A protein surface that mixes greasy side chains with polar and charged ones poses a double problem. A binder has to shield the greasy parts from water while offering new partners to any polar groups it buries along the way. The site in question, on a nucleotidyltransferase from Cyanobacteriota, had just this mixture, spread over helices, strands and loops.

The target sequence: MKLKDELQQRRDEILAVAQQHGAFNVRIFGSVARGEEREDSDIDFLIDYDLAKISSWFPVGLIQDLEQLLNRKVDVVTTKSLHYFIRDKVIAEAIEL

The starting binder, a 120-residue nanobody: QWQLVESGGGLVQAGGSLRLSCTASGFTVSSYDMAWYRQTAGNEREWVAFIFSNGRIYYAKSVKGRFTISRDNAKNTVYLQMNSLKPEDTAVYYCATLSQEPGREPIIHWGQGTPVTVSS

Computed backbone of the complex, before any changes:
Amino acid sequence: MKLKDELQQRRDEILAVAQQHGAFNVRIFGSVARGEEREDSDIDFLIDYDLAKISSWFPVGLIQDLEQLLNRKVDVVTTKSLHYFIRDKVIAEAIEL
Amino acid sequence: QWQLVESGGGLVQAGGSLRLSCTASGFTVSSYDMAWYRQTAGNEREWVAFIFSNGRIYYAKSVKGRFTISRDNAKNTVYLQMNSLKPEDTAVYYCATLSQEPGREPIIHWGQGTPVTVSS
């Protein structure tokens, strides 16, 4: 089973953790979204957030909690932080949870 | 009183390197989580790298593989080694830490910032 399919099976847990940190619109991108992950690949999440609900160390607290949940390295990128050169590519490959 | 003083910023050409320093006073850097943030004009500060007191390190995806955070406890200093710099890395870089007393809201302590300009 590909990691993207495992993540879809656990979507309720992942979305609950994201909500605790003020994040929503949770998507995956990168090698996991393309089914090209290696054993040591990070899971790349693309998210939006509600500024009124995030903590002082956002998004690192979210990263820590997702790593604990998924037992795998996690990266979190916000839609607003995507650079021009990669934004369209990342959004096009992103898979909604 | 807790203070953070950044240094090492400047003008560098794309592909170049800089090392930023953040020297702390009033506390020991190894006992606290330490962070680098950056800010471009008209935007919110964005995280760059964290080093937690337990040694765990996190990088923003945009800098992973190019930047390295480290600390030198003898100098009470945290570093950000920035390699393969790109024009989009142009920003004011801020060092930060968090203090929290029981029963009180956490306080973020910021340095004054050090400007970095990456020219093409």
């Amino acid at each position: 089973m590909k990691l993207k399919d495992e993540l879809q099976q656990r979507r309720d847990e992942i979305l609950a953790v994201a909500q605790q940190h003020g994040a929503f619109n949770v998507r995956i991108f990168g090698s996991v979204a393309r089914g090209e992950e290696r054993e040591d690949s990070d899971i790349d999440f693309l998210i939006d957030y509600d500024l009124a609900k995030i903590s002082s160390w956002f998004p690192v607290g979210l990263i820590q909690d997702l790593e604990q949940l998924l037992n795998r390295k996690v990266d979190v990128v916000t839609t607003k932080s995507l650079h021009y050169f990669i934004r369209d590519k990342v959004i096009a490959e992103a898979i909604e949870l | 009183q807790w203070q953070l003083v950044e240094s090492g910023g400047g003008l560098v050409q794309a592909g170049g390197s800089l090392r930023l320093s953040c020297t702390a006073s009033g506390f020991t850097v190894s006992s606290y989580d330490m962070a680098w943030y950056r800010q471009t004009a008209g935007n919110e500060r964005e995280w760059v790298a964290f080093i937690f007191s337990n040694g765990r390190i996190y990088y923003a995806k945009s800098v992973k593989g190019r930047f390295t955070i480290s600390r030198d406890n003898a100098k009470n200093t945290v570093y950000l080694q920035m390699n393969s710099l790109k024009p989009e890395d142009t920003a004011v870089y801020y060092c930060a830490t968090l203090s929290q007393e029981p029963g009180r809201e956490p306080i973020i302590h910021w340095g004054q910032g050090t400007p970095v300009t990456v020219s093409s």

None of these binders was made or tested, and every structure and outcome was computed rather than measured. Residues are numbered sequentially along each chain, not by an antibody scheme. Each variant was built on the best design so far, called the template. The first template was the starting nanobody, which had no reliable placement on the target.

The first variant combined Arg56Asn and Ile57Thr in CDR2, the second of the binder's three recognition loops, with Pro102Val in CDR3. The old residues had no assignable contacts. Predicted binding after these replacements was worse than that of the template. The variant could not be placed reliably either, leaving no structural explanation.

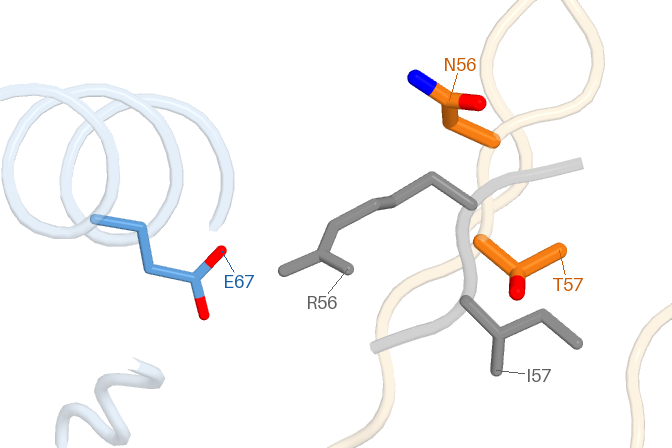
Arg56Asn and Ile57Thr with target Glu67, showing old side chains in gray, new ones in orange and the target residue in blue. Dashes in these pictures mark polar contacts in a single prediction; a bond that most other predictions lack is treated as absent in the text.

Next came Asp33Glu in CDR1, Phe50Asp in CDR2 and Thr97Phe in CDR3, again at positions without known partners. Computed affinity decreased relative to the template. The binder's position remained uncertain, and no single replacement could be blamed.

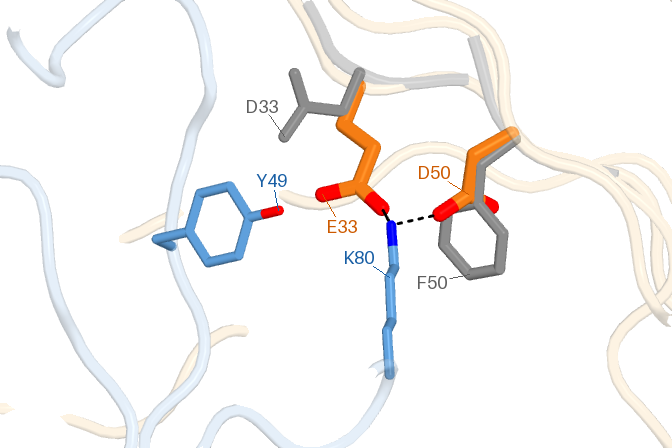
Phe50Asp and Asp33Glu with target Tyr49 and Lys80, the old binder overlaid on the new pose.

Arg56Asn was then paired with Leu98Arg in CDR3, where the old contacts were equally unknown. Relative to the template, the pair made the modelled interaction stronger, and this variant became the template. The binder now had a defined position, with its Arg98 hydrogen-bonding to target Ser56 and resting against target Trp57. Arginine plausibly suited this loop because it can lie along an aromatic ring while donating hydrogen bonds. The binder's Asn56 made no lasting contact, though its contribution was not tested separately.

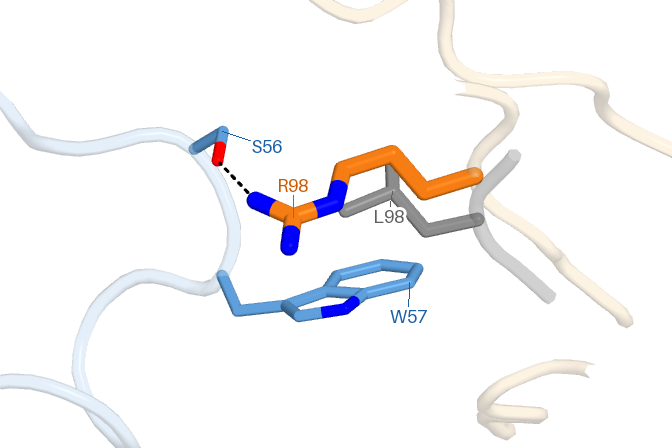
Leu98Arg with Ser56 and Trp57 of the target.

Arg104Ser, Pro106Leu and Ile108Ala all fell in CDR3. Arg104 had no consistent partner, Pro106 grazed target Ser56, and Ile108 leaned on target Trp57. Binding was predicted to be worse than the template's. Ser104 and Leu106 gained nothing, while Ala108 no longer reached the tryptophan, so lost hydrophobic contact was a likely cause.

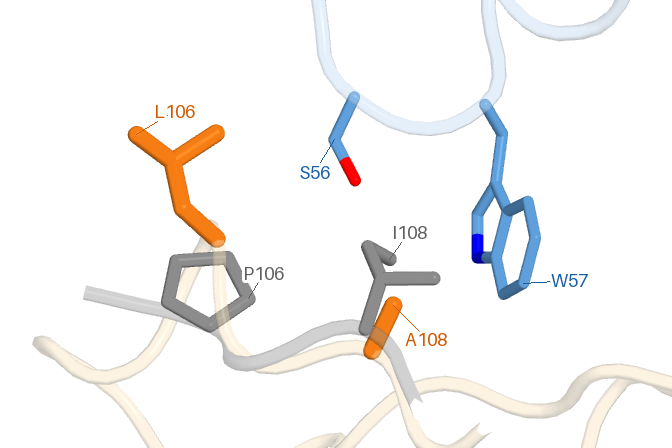
Ile108Ala and Pro106Leu with target Ser56 and Trp57.

Phe50Trp enlarged a binder ring that sat against target Trp57 and Val60. Expected affinity fell below that of the template, and the complex lost its well-defined arrangement. The larger ring may have been hard to accommodate among the neighbors it had in this template.

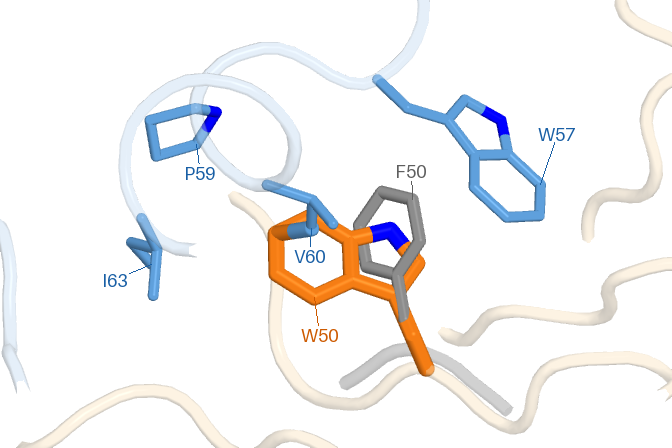
Phe50Trp with target Trp57, Pro59, Val60 and Ile63.

Phe50Tyr added just a hydroxyl to the same ring beside target Trp57 and Val60. Compared with the template, it weakened the predicted interaction. No dependable placement emerged. Burying a hydroxyl without a partner is costly, but that explanation remained a guess.

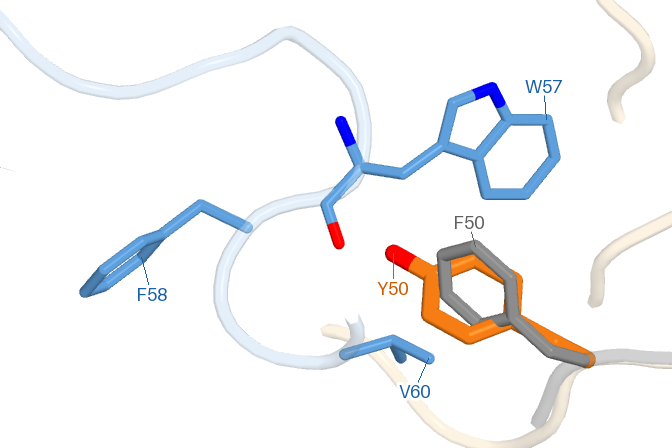
Phe50Tyr with target Trp57, Phe58 and Val60.

Asp33Leu, Phe50His and Phe52Met changed three binder residues at the interface. Asp33 touched and hydrogen-bonded to target Trp57, Phe50 met target Trp57 and Val60, and Phe52 lay against target Val60 and Gln64. Modelled binding was far worse than the template's, and the new contacts could not be determined. Giving up a hydrogen bond and two phenyl rings together probably removed too much of the fit.

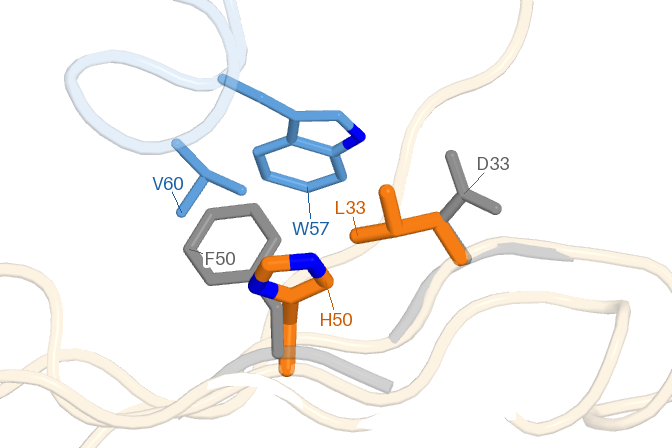
Asp33Leu and Phe50His with target Trp57 and Val60, the variant overlaid on the template's pose.

Another variant carried Arg98Val and Pro106Asn. The arginine had engaged target Ser56 and Trp57, whereas the proline only brushed the serine. Predicted affinity dropped sharply from the template's, and the binder had no clear position. Losing the arginine seemed the likelier cause, since valine has neither its reach nor its hydrogen-bond donors.

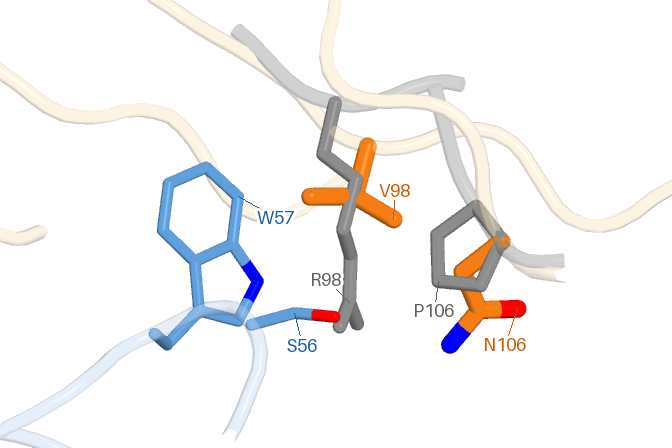
Arg98Val and Pro106Asn with target Ser56 and Trp57.

Ala96Lys put a long, charged side chain at the base of CDR3, where alanine had touched target Trp57. Relative to the template, it strengthened the computed interaction, and it was carried forward. Lys96 kept the tryptophan contact and added a hydrogen bond to the backbone of target Ser56. The binder's Tyr37 also bonded to that backbone, while both it and Ile108 lost contact with target Trp57. Lysine probably served both parts of the loop, offering a carbon chain to the ring and an amine to the backbone.

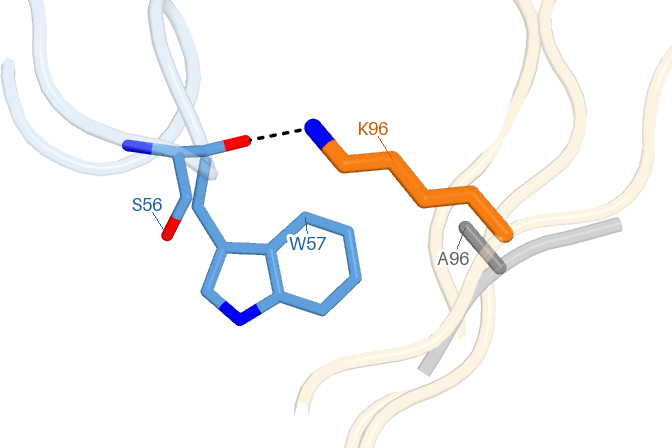
Ala96Lys with Ser56 and Trp57 of the target.

With Lys96 in place, Phe50Trp was tried again, the phenylalanine still lying against target Trp57 and Val60. Predicted binding was worse than that of the new template. This time the complex stayed well defined, and Trp50 kept both partners. Target Trp57 gained contact with binder Phe52 and lost it with binder Asp33, a reshuffle that did not clearly explain the decline.

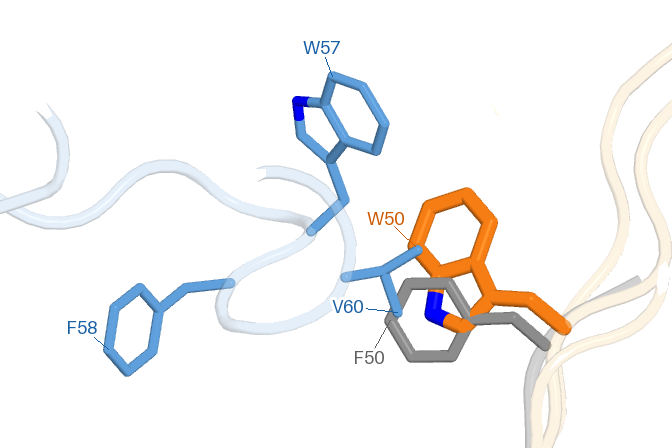
Phe50Trp with target Trp57, Phe58 and Val60.

Lys96Ala came together with Pro106Asp and Ile108Ala. Lys96 had held the backbone of target Ser56 and touched Trp57, Pro106 had no regular partner, and Ile108 now rested on the serine. Modelled affinity decreased against the template. Ala96 and binder Tyr37 touched the tryptophan, and Asp106 made a hydrogen bond to the serine. However, the serine lost its bonds to binder positions 37, 96 and 98, and Ala108 fell out of contact. The new bond apparently could not replace that network.

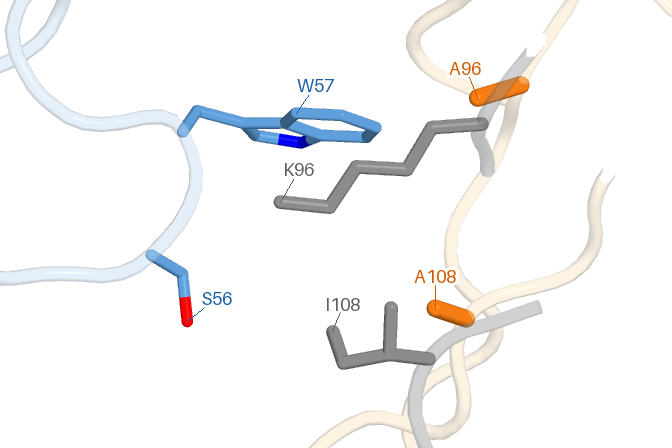
Lys96Ala and Ile108Ala with target Ser56 and Trp57.

Asp33Ile and Lys96Leu made two charged binder positions hydrophobic. Both old residues had touched target Trp57, and the lysine also bonded to the backbone of target Ser56. Relative to the template, the predicted interaction became far weaker, with no trustworthy arrangement of the complex. This suggested that greasy side chains alone could not satisfy the loop, even next to a tryptophan.

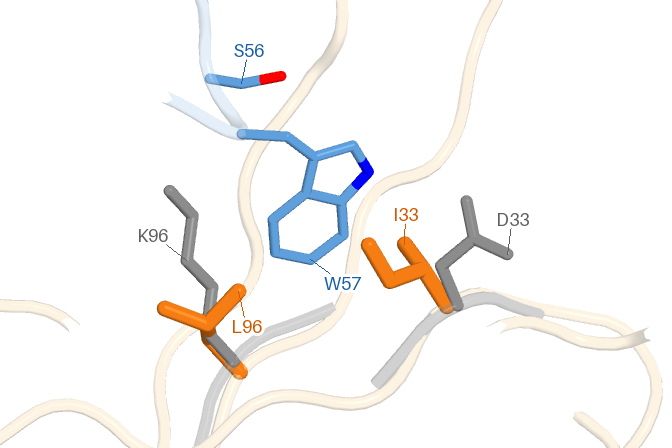
Asp33Ile and Lys96Leu with target Ser56 and Trp57, the variant overlaid on the template's pose.

Asp33Ile was next combined with Phe52Pro, replacing the aspartate beside target Trp57 and the ring against target Val60 and Gln64. Binding was expected to be far worse than the template's. The binder could not be placed with confidence. Proline may have distorted CDR2, although Asp33Ile, shared with the previous variant, was also a suspect.

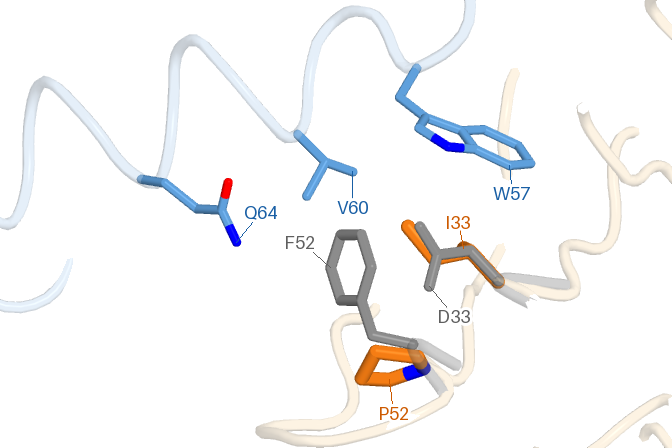
Asp33Ile and Phe52Pro with target Trp57, Val60 and Gln64, the variant overlaid on the template's pose.

Lys96Ala, Arg98Ile and Pro102Arg removed two positive side chains from target Ser56 and Trp57 and added one where proline had made no stable contact. Computed affinity fell far below the template's, and the placement became uncertain. A charge elsewhere in CDR3 seemed no substitute for well-positioned hydrogen-bond donors.

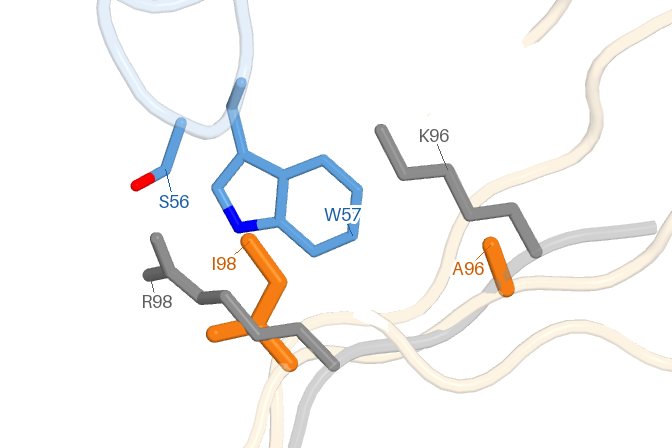
Arg98Ile and Lys96Ala with target Ser56 and Trp57.

Lys96Trp, on its own, put a large aromatic group where lysine had met target Trp57 and the Ser56 backbone. Against the template, it made the modelled interaction much weaker. No reliable contacts could be read. A rigid indole probably could not follow the slender lysine's path to the backbone and may have crowded the interface.

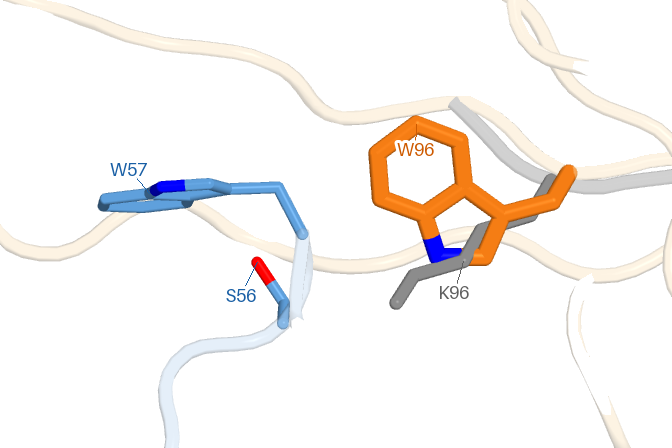
Lys96Trp with Ser56 and Trp57 of the target.

Lys96Ala and Arg98Ile were then made with binder Pro102 left alone, again replacing two partners of target Ser56 and Trp57. Predicted binding was far poorer than the template's, and the complex was again ill defined. Pro102Arg was therefore not needed for a large loss, which pointed to the missing lysine and arginine.

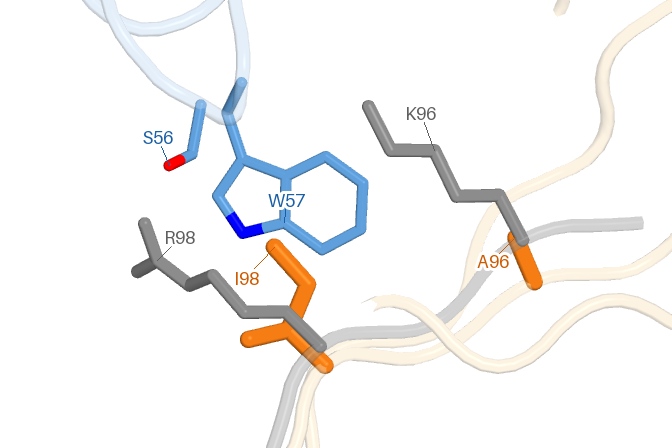
Arg98Ile and Lys96Ala beside the target's Ser56 and Trp57.

Lys96Val placed a short, branched side chain at the position facing target Trp57 and the Ser56 backbone. Expected affinity decreased relative to the template. Valine still touched the tryptophan but could not make the backbone hydrogen bond. Binder Tyr37 traded its own bond for contact with the tryptophan, and binder Ile108 left the serine. Lysine's advantage thus seemed to lie in its polar tip and the arrangement it supported.

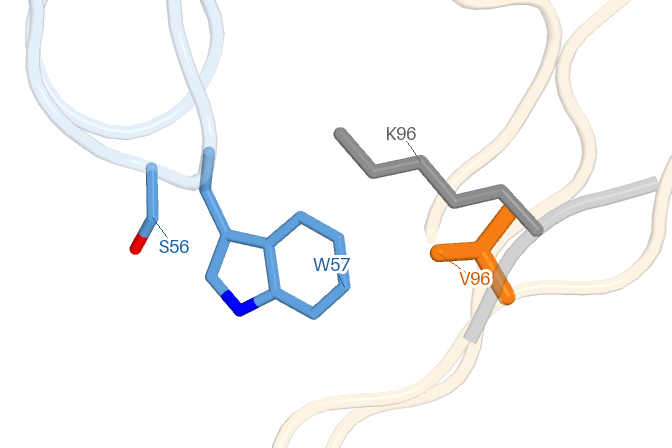
Lys96Val with target Ser56 and Trp57.

Tyr32Asn, Phe50Trp and Phe52Leu arrived together. Tyr32 in CDR1 had no persistent contact, Phe50 lay against target Trp57 and Val60, and Phe52 against target Val60 and Gln64. Relative to the template, the predicted interaction became far stronger, and this variant took over as the template.

Trp50 kept both partners, while Leu52 met target Trp57. Elsewhere on the binder, Tyr58 gained a hydrogen bond to target Gln64, and Arg98 settled against target Ser56. In exchange, binder Asp33 left target Trp57, binder Trp47 left target Val60, and binder Tyr37 lost its backbone bond. Since Phe50Trp alone had twice fared worse, the smaller residue at 52 may have made room for it. No variant isolated that pairing, however, and Asn32 could have contributed indirectly.

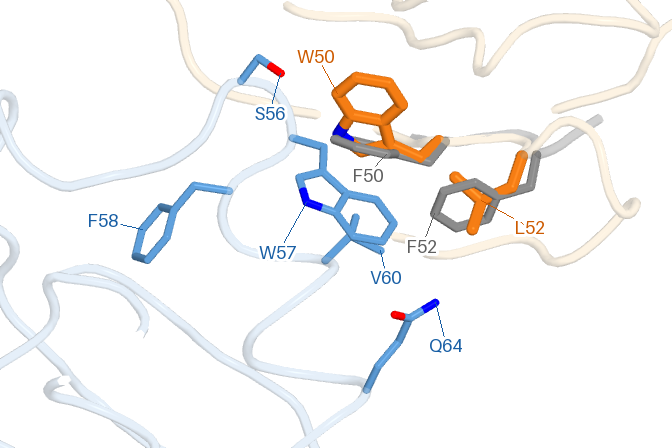
Phe50Trp and Phe52Leu with target Ser56, Trp57, Phe58, Val60 and Gln64.

Trp50Phe, Lys96Ala and Arg98Leu restored three starting residues. Trp50 had covered target Trp57 and Val60, Lys96 had bonded to the backbone of target Ser56, and Arg98 had engaged target Ser56 and Trp57. Computed binding was far worse than the template's, with no dependable placement. The binder's Asn32, Leu52 and Asn56 apparently could not sustain the interface without them.

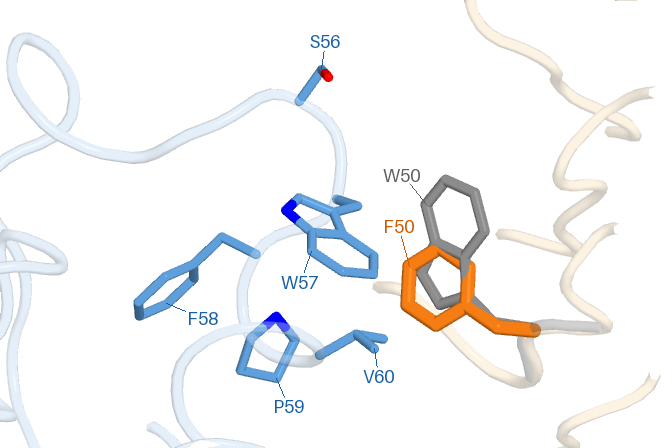
Trp50Phe with target Ser56, Trp57, Phe58, Pro59 and Val60, the variant overlaid on the template's pose.

The best design overall carried Tyr32Asn, Phe50Trp, Phe52Leu, Arg56Asn, Ala96Lys and Leu98Arg. It was predicted to bind far better than the starting nanobody, through a confidently modelled interface.

Its sequence: QWQLVESGGGLVQAGGSLRLSCTASGFTVSSNDMAWYRQTAGNEREWVAWILSNGNIYYAKSVKGRFTISRDNAKNTVYLQMNSLKPEDTAVYYCKTRSQEPGREPIIHWGQGTPVTVSS

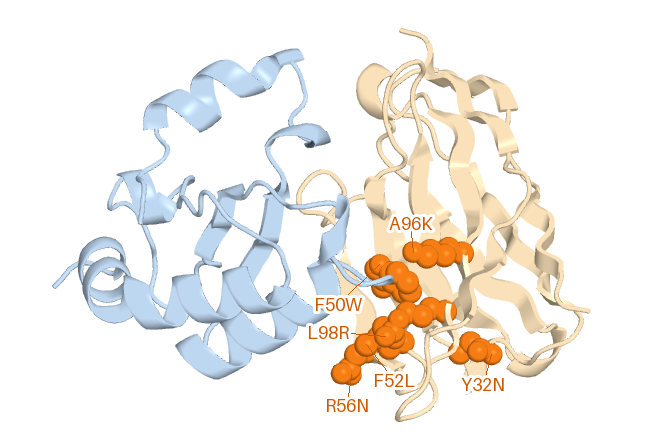
The whole final complex, with the target in pale blue, the binder in pale orange and side chains that differ from the start as orange spheres.

Above all, the predictions favored long hydrogen-bond donors facing the target's Ser56 and Trp57. Lysine at binder position 96 reached the serine's backbone, while arginine at 98 bonded to the serine and lay against the tryptophan, with Ile108 adding contact alongside. Next to these, the favored binder offered a fitted hydrophobic surface: Trp50 against target Trp57 and Val60, and the smaller Leu52 against that same tryptophan.

Several unchanged binder residues completed the modelled interface, although no variant tested them. Trp47 met target Pro59 and Ile63, and Tyr58 lay along target Val60, Ile63 and Gln64, hydrogen-bonding to the glutamine. In the framework, Lys61 formed salt bridges with target Asp44 and Asp75, Lys64 did so with target Asp42 and Asp75, and Glu88 touched target His83.

The predictions disfavored small or hydrophobic substitutes for the binder's Lys96, and enlarging its ring at 50 with no accompanying change. Variants that removed Arg98, Asp33 or Ile108, or put proline at 52, also lost ground, though always in combination with other replacements. The preferred binder covered the target's tryptophan and neighboring helix with side chains sized to fit together, while keeping polar partners for the serine beside them.